Engineer: The target is a DUF488 domain-containing protein from Actinomycetes: MTQKHQVQVRRAYDDPAQNDGTRILVDRIWPRGVSKDKAELDDWLKELAPSSDLRKWYSHDPDKFEEFSRRYRDELKDDDHAEAFKQLKEYAKKGKLTLITASKRDDISDATVLKHVLDGKNSN

The starting design is a 71-residue minibinder: SVDDAVERLNDIFAYYWSRGSSGQIPRLHEIYNYYVARVGEAAERGDVEGLRRLYRQAIADFDELMRSGNQ

Co-folded model of the target and the binder:
């Protein structure tokens, strides 16, 4: 029996799968060429995204991912992110949750940090 | 900066997107796409007055869509 998966990350440009559960866009900026209906998005929690300063500093540099993850986890606790993160946790409690991002490197995106936090990981 | 100007338009769009009915969402996307290109161009040339006009125009178009009901 494989481990039960409750949270996953998929790209906005991948075809939706029937077993994706709740599909939540977590990008700050609405992705080019994506429509709510075609991507089957249930919600857009743009307030979860890393701050503009953190995004500019990070620029998806793999060498910075560990430090990015640390700083972004701290941001999730501040007033600007806390309500959206609470809402994301409520989605995760209701069933399978798919975090949607347009990032080309979803494995080092903010969505992956969110998945790790929801999985109970203390880092990355 | 160009990124900051686009982000502000995106915040305006998100306000209406969160409040739009399923029938209004496609038109909201059309209005957003029209203004995001023009906001980007104005920001690139440093046109502060043009940016202010574009934001006001975008808000007016979004408001009109929401007030006229399902269009």
């Amino acid at each position: 029996m494989t481990q039960k998966h409750q949270v996953q990350v998929r790209r906005a440009y991948d075809d939706p799968a029937q077993n994706d559960g709740t599909r939540i866009l977590v990008d700050r900026i609405w992705p080019r060429g994506v429509s709510k209906d075609k991507a089957e998005l249930d919600d857009w929690l743009k307030e979860l995204a890393p701050s503009s300063d953190l995004r500019k500093w990070y620029s998806h540099d793999p060498d910075k991912f560990e430090e990015f993850s640390r700083r972004y986890r701290d941001e999730l606790k501040d007033d600007d992110h806390a309500e959206a993160f609470k809402q994301l946790k409520e989605y995760a409690k209701k069933g399978k949750l798919t975090l949607i991002t347009a990032s080309k490197r979803d494995d080092i995106s903010d969505a992956t940090v969110l998945k790790h936090v929801l999985d109970g990981k203390n880092s990355n | 900066s160009v990124d900051d100007a686009v982000e502000r338009l995106n915040d305006i769009f998100a306000y209406y997107w969160s409040r739009g009915s399923s029938g209004q969402i496609p038109r909201l996307h059309e209005i957003y796409n029209y203004y995001v290109a023009r906001v980007g161009e104005a920001a690139e040339r440093g046109d502060v007055e043009g940016l202010r006009r574009l934001y006001r125009q975008a808000i007016a178009d979004f408001d009109e869509l929401m007030r006229s009901g399902n269009q």

What does the site look like?

Analyst: All the structures and binding effects discussed here are computed predictions, and none is a measurement. The binder's first helix lies across target loops bearing Ile29, Trp30 and Trp44, which it meets with Glu7, Asn10, Phe13, Ala14 and Trp17. Its acidic Asp4, Glu7 and Asp11 pair with a basic region formed by the target's Arg28, Lys46, Arg55 and Lys56. From the second helix, binder His29 rests against target Trp30.

Engineer: What does V36L do in the binder's second helix?

Analyst: The predicted effect is positive, and this variant becomes the baseline. Neither valine nor leucine keeps in contact with the target, so the interface offers no direct explanation. Leucine generally favors helices more than valine does, which may steady the binder.

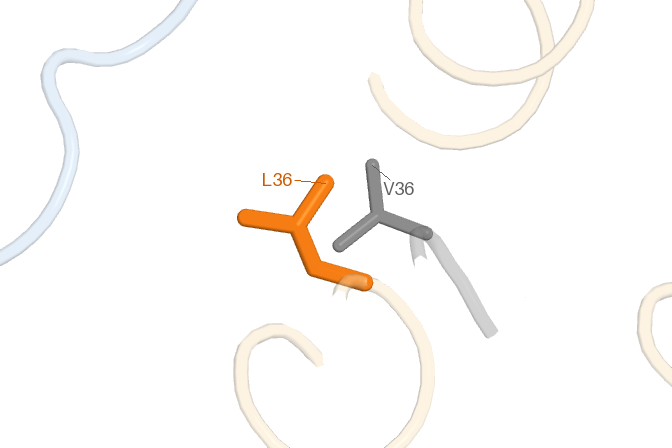
V36L, with no target residue near enough to draw; close-ups show the old side chain in gray, the new in orange and any target residues in blue. Throughout, dashed lines are the polar contacts of just the one model drawn; the text goes by what most predictions agree on, which may be fewer bonds.

Engineer: And S22K, earlier in that helix?

Analyst: Predicted affinity decreases, so the baseline keeps Ser22. The swap adds length and positive charge, but neither residue engages the target consistently, and the cause is unclear.

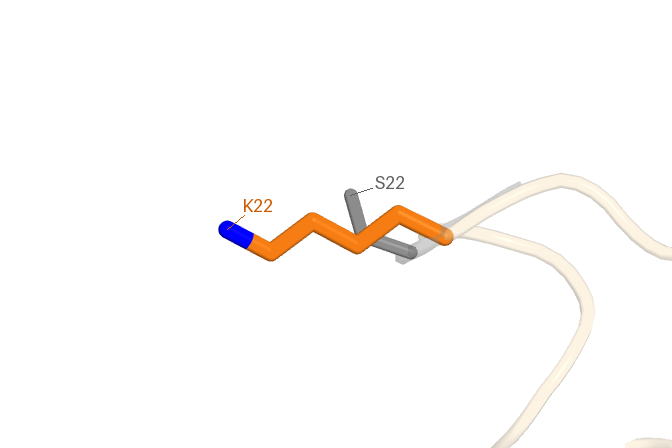
S22K, with no target residue close enough to show.

Engineer: How does H29M fare, also in the second helix?

Analyst: The modelled interface deteriorates sharply. Binder His29 lies against target Trp30 and Ser35 and hydrogen-bonds to the backbone of target Lys36. With methionine, the binder has no reliable placement. A flexible, nonpolar chain probably cannot replace a ring that supplies both packing and a hydrogen bond. His29 stays.

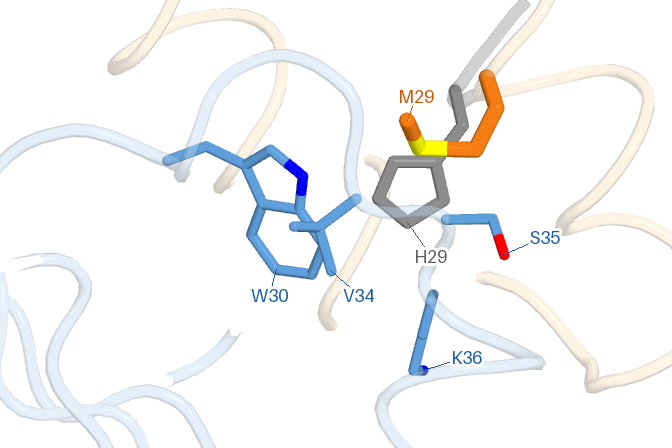
H29M beside target Trp30, Val34, Ser35 and Lys36.

Engineer: What about N10F/W17K/I25E, spanning the first and second helices?

Analyst: Together they are expected to reduce affinity greatly, and none is kept. In the baseline, binder Asn10 hydrogen-bonds to the target backbone at Arg28 and Trp30 while touching Ile29 and Trp44. Binder Trp17 covers target Trp30, Lys36, Asp43 and Trp44, and binder Ile25 leans on that same lysine. The variant yields no dependable complex. It removes a hydrogen-bonding amide and puts charges in place of hydrophobic groups, but the blame cannot be divided among the swaps.

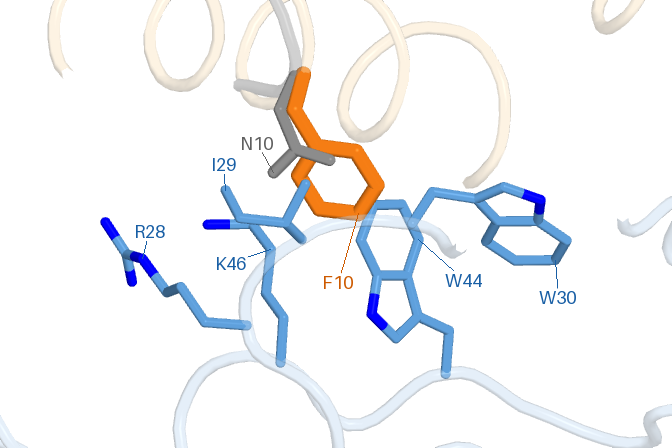
N10F, with the variant laid onto the earlier design's pose, among target Arg28, Ile29, Trp30, Trp44 and Lys46.

Engineer: What happens with E64K, in the third helix?

Analyst: Predicted affinity is essentially unchanged, and the baseline stands. Neither side chain has a lasting contact with the target, which may be why reversing the charge matters so little.

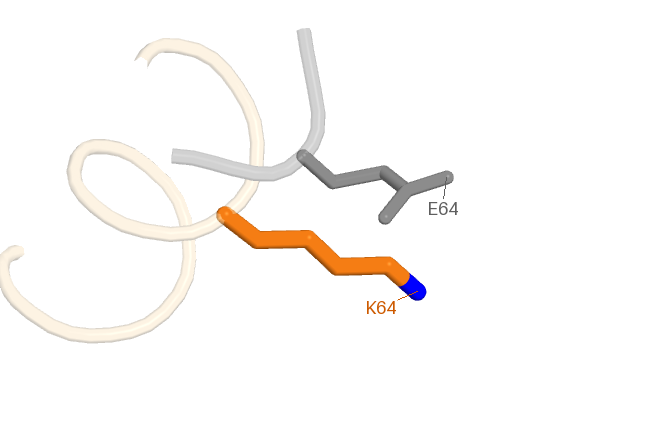
E64K, with no target residue within drawing range.

Engineer: And N10H by itself?

Analyst: The predicted effect is strongly negative, so Asn10 remains. No convincing bound arrangement emerges with histidine. Asparagine's small amide reaches the target backbone at Arg28 and Trp30, and a bulkier ring probably cannot reproduce that geometry, even though it can form hydrogen bonds.

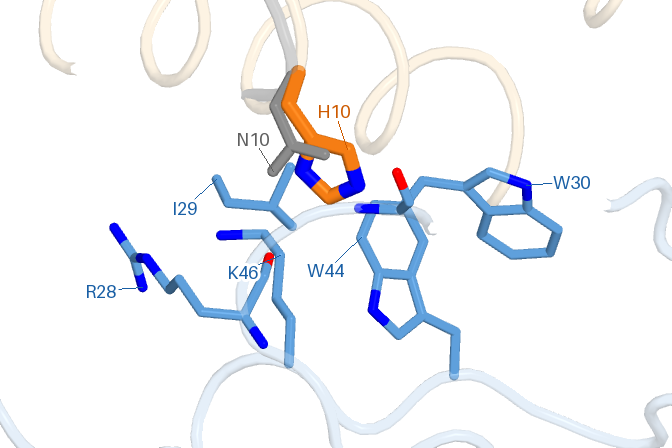
N10H, superimposed on the earlier design's pose, with target Arg28, Ile29, Trp30, Trp44 and Lys46.

Engineer: What does D11E do in the first helix?

Analyst: Predicted affinity decreases steeply, and the swap is dropped. Binder Asp11 forms salt bridges with target Arg28 and Lys46, whereas the glutamate variant cannot be placed with confidence. The charge is the same, so the extra methylene may carry the carboxylate out of position.

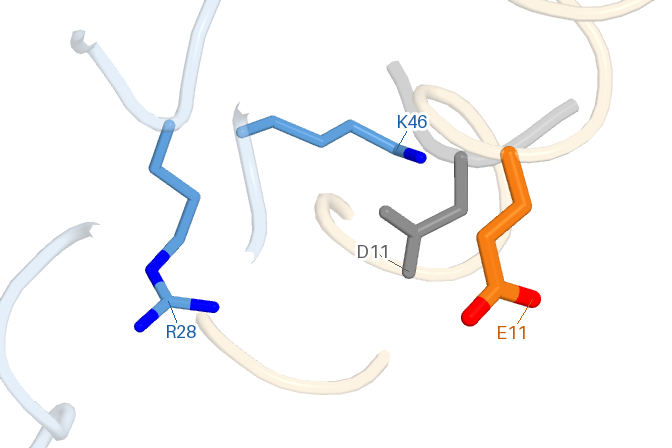
D11E with target Arg28 and Lys46.

Engineer: How about D11N?

Analyst: This swap is expected to reduce affinity severely, so it is set aside. Asparagine is about the size of aspartate but neutral, so it cannot form the salt bridges, and the binder's position becomes uncertain. Size alone appears insufficient.

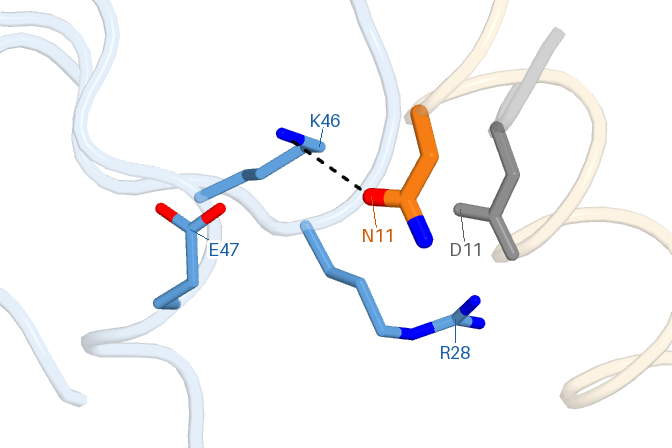
D11N near target Arg28, Lys46 and Glu47.

Engineer: And D11Q?

Analyst: The modelled interface deteriorates badly, leaving no trustworthy pose. Glutamine is both longer and uncharged, which fits the idea that target Arg28 and Lys46 favor a short acid. The baseline retains Asp11.

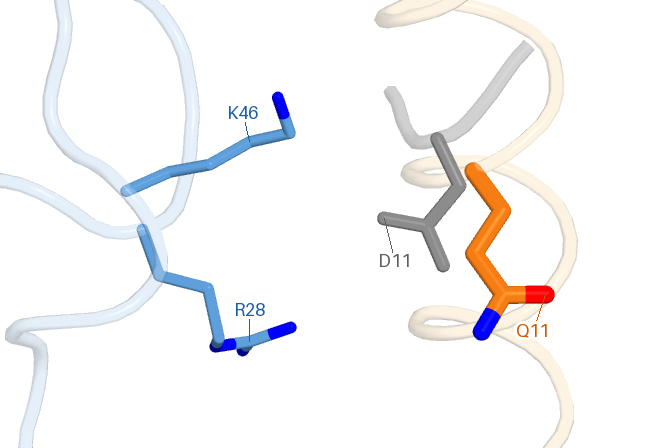
D11Q alongside target Arg28 and Lys46.

Engineer: Back in the second helix, what comes of H29Q?

Analyst: Its predicted effect is heavily negative, and His29 is retained. The variant has no well-defined complex. Glutamine can donate a hydrogen bond but lacks the flat ring that histidine sets against target Trp30, suggesting that polarity is not enough here.

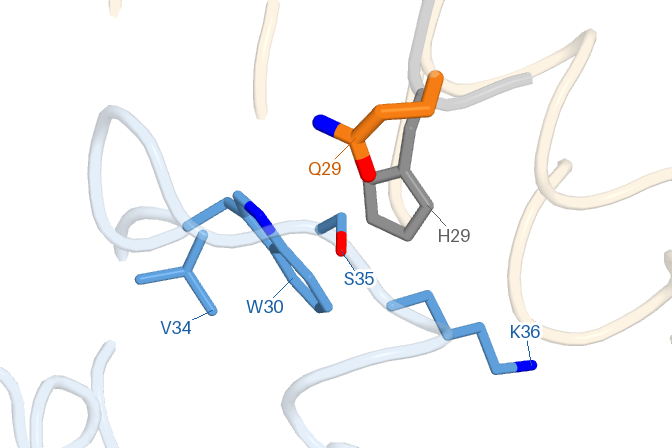
H29Q with target Trp30, Val34, Ser35 and Lys36.

Engineer: What about D3Y/G20V/S22K, in the first helix, the following loop and the second helix?

Analyst: Predicted affinity increases greatly, and all three swaps enter the baseline. Binder Asp3 has no stable partner, but Tyr3 lies against target Ile29 and Arg55 and hydrogen-bonds to the arginine. Binder Val20, like the glycine, makes no sustained contact, and Lys22 only grazes target Asp37.

Elsewhere, binder Val6 gains packing against target Ile29, binder Glu7 against target Arg28, and binder Trp17 adds a backbone hydrogen bond to target Lys36. Binder Asn10 gives up its bond to the backbone of target Arg28. Tyrosine's ring and hydroxyl plausibly suit this partly nonpolar, partly charged patch, but the variant isolates no swap. Nor does it show that S22K, unfavorable alone, now helps.

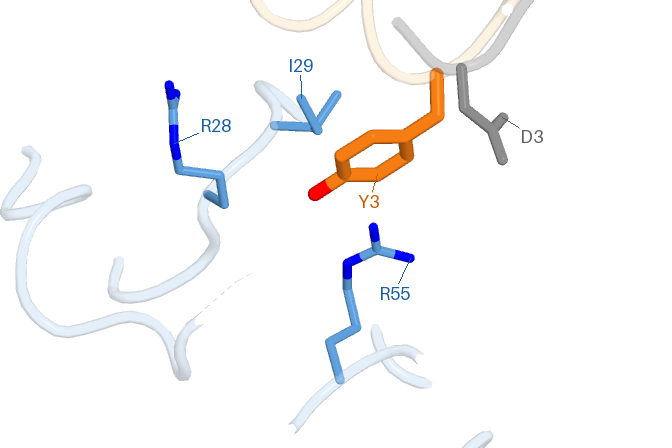
D3Y beside target Arg28, Ile29 and Arg55.

Engineer: How does F13L/P26I/L36F compare with that baseline?

Analyst: The modelled interface deteriorates, and the set is not adopted. In the first helix, binder Leu13 touches target Trp30 and Trp44, as Phe13 does. In the second, position 26 has no regular target partner either way, while Phe36 newly reaches target Arg32. Binder Ile25 loses its packing against target Lys36. That loss or the smaller side chain at 13 might outweigh the new contact, though the swaps' effects cannot be separated here.

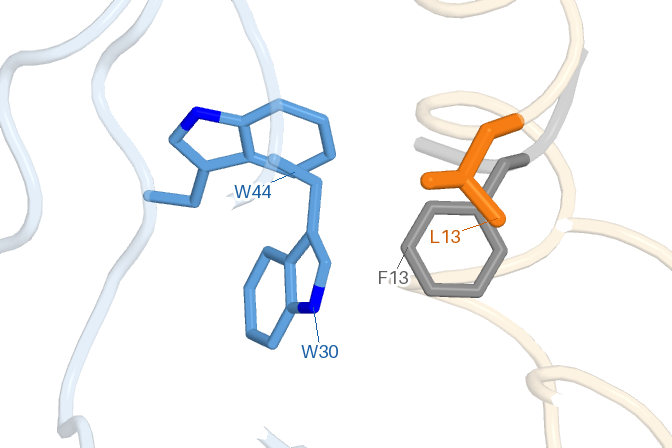
F13L against target Trp30 and Trp44.

Engineer: What is the effect of I25L?

Analyst: It is expected to reduce affinity substantially, so Ile25 stays. Isoleucine contacts target Lys36 and Asp37, while leucine keeps only Lys36. Binder Trp17 and His29 also lose their hydrogen bonds to that lysine, and binder Val6 parts from target Ile29. The two side chains are isomers, so the branching pattern seems to matter for seating the binder.

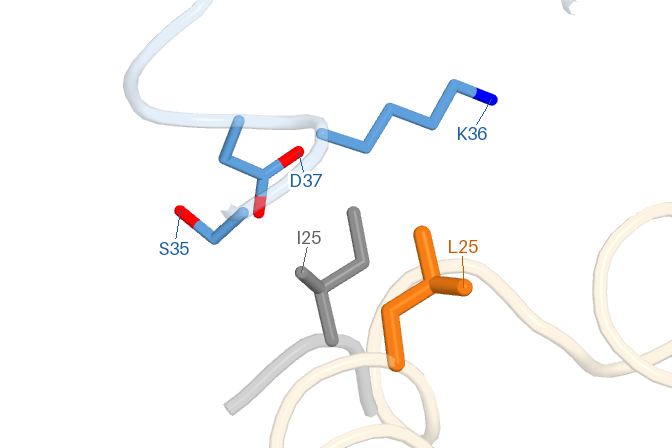
I25L near target Ser35, Lys36 and Asp37.

Engineer: And D11A?

Analyst: The predicted effect is strongly negative, and the baseline is unchanged. A methyl group cannot replace the salt bridges to target Arg28 and Lys46, and no credible binding mode remains. Like the other swaps here, this points to a need for both aspartate's charge and its reach.

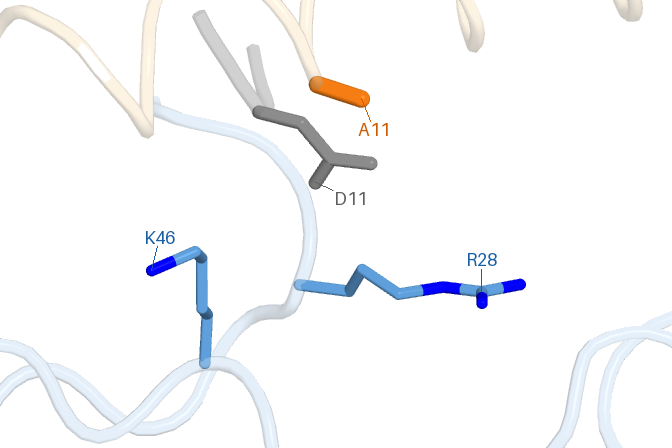
D11A with target Arg28 and Lys46.

Engineer: What does S18K do, toward the end of the first helix?

Analyst: It is expected to enhance affinity, and it joins the baseline. Serine has no persistent target contact, whereas binder Lys18 forms a salt bridge with target Asp43 and a hydrogen bond to the backbone of target Trp44. The longer chain apparently brings a positive charge within reach of this loop's acid.

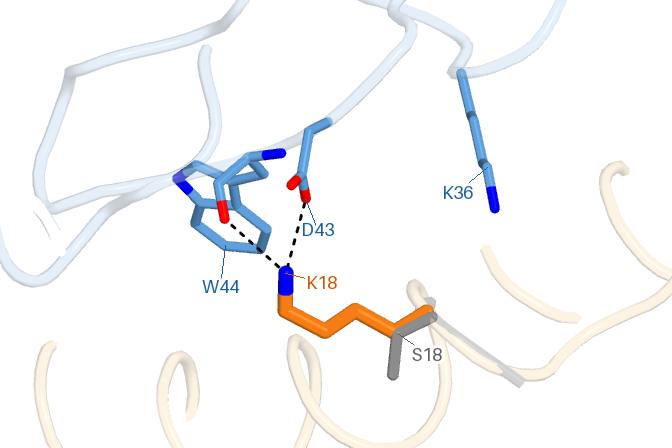
S18K beside target Lys36, Asp43 and Trp44.

Engineer: At the other end of that helix, how does Y3E fare?

Analyst: Predicted affinity decreases sharply, so Tyr3 is kept. Glutamate forms a salt bridge with target Arg55, and binder Asn10 regains its bond to the backbone of target Arg28, but tyrosine's packing against target Ile29 and Arg55 is gone. Covering this patch seems to be worth more than matching its charge.

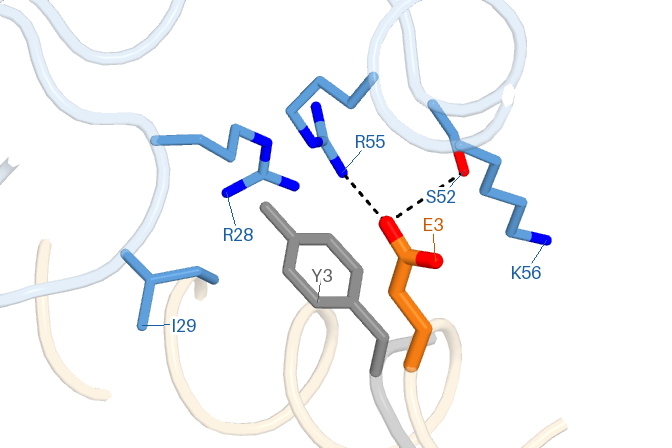
Y3E among target Arg28, Ile29, Ser52, Arg55 and Lys56.

Engineer: What about H29S?

Analyst: The modelled interface deteriorates greatly, and His29 stays. Serine merely brushes target Trp30 and Val34, without histidine's close packing or its bond to the backbone of target Lys36. Binder Asn10 recovers its bond to target Arg28, but binder Tyr3 and Val6 lose their packing on target Ile29, and Tyr3 also on Arg55. Such distant changes suggest that histidine helps orient the whole binder.

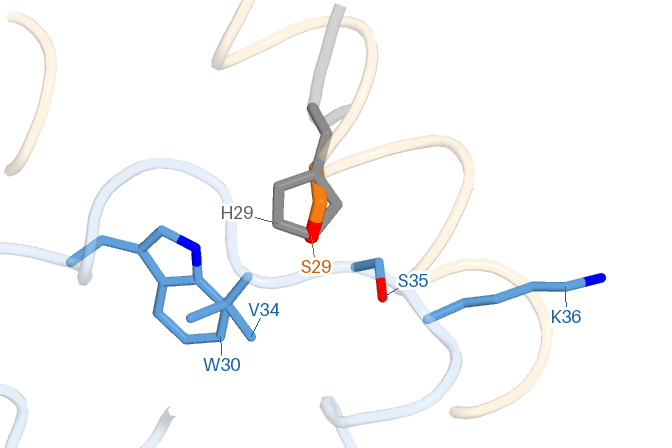
H29S near target Trp30, Val34, Ser35 and Lys36.

Engineer: And F13L on its own?

Analyst: The predicted effect is large and negative, so Phe13 remains. Leucine still meets target Trp30 and Trp44, but binder Trp17 loses its backbone hydrogen bond to target Lys36, and binder Ile25 and His29 lose contact with target Asp37 and Ser35, respectively. The broad aromatic ring probably fits the tryptophans in a way that supports those neighbors. The earlier variant containing F13L suffers less, so its other swaps may compensate, though the baselines also differ.

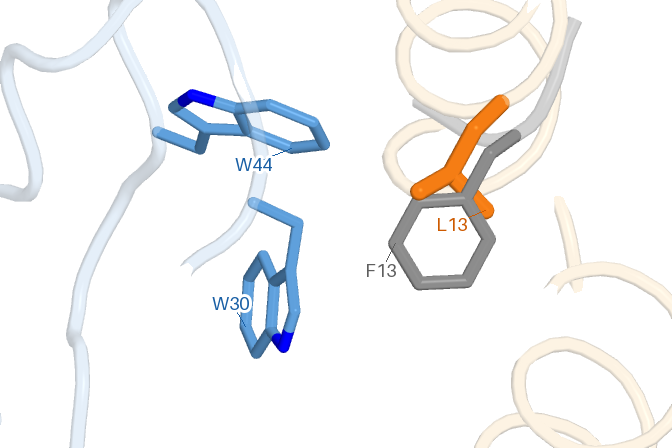
F13L as a single swap, with target Trp30 and Trp44.

Engineer: Which design is best overall?

Analyst: The one carrying D3Y/S18K/G20V/S22K/V36L, whose modelled interface is confident and improves greatly on the start: SVYDAVERLNDIFAYYWKRVSKGQIPRLHEIYNYYLARVGEAAERGDVEGLRRLYRQAIADFDELMRSGNQ

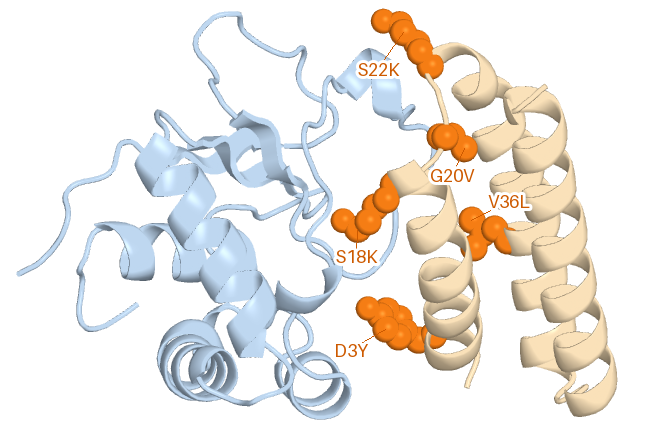
The whole final complex, with the target in pale blue, the binder in pale orange and side chains that differ from the start as orange spheres.

Engineer: So what does this target want from a binder?

Analyst: The predictions favor aromatic packing around target Trp30 and Trp44, supplied by binder Phe13 and Trp17, with Ala14 and Tyr32 alongside. They favor tyrosine at binder position 3 against target Ile29 and Arg55, next to binder Val6 and Glu7, and isoleucine at 25 against target Lys36 and Asp37.

Among polar residues, they favor binder Asn10 and His29, which combine packing with hydrogen bonds to the target backbone. They also favor a short acid, binder Asp11, for target Arg28 and Lys46, and a long base, binder Lys18, for target Asp43. Binder Leu36 appears to help indirectly, while the separate contributions of Val20 and Lys22 are unresolved.

The predictions argue against lengthening or neutralizing the binder's Asp11, enlarging Asn10, or giving up the rings at 3, 13 and 29. Even conservative swaps such as D11E and I25L carry large predicted costs, so side-chain shape appears to matter here along with chemical class.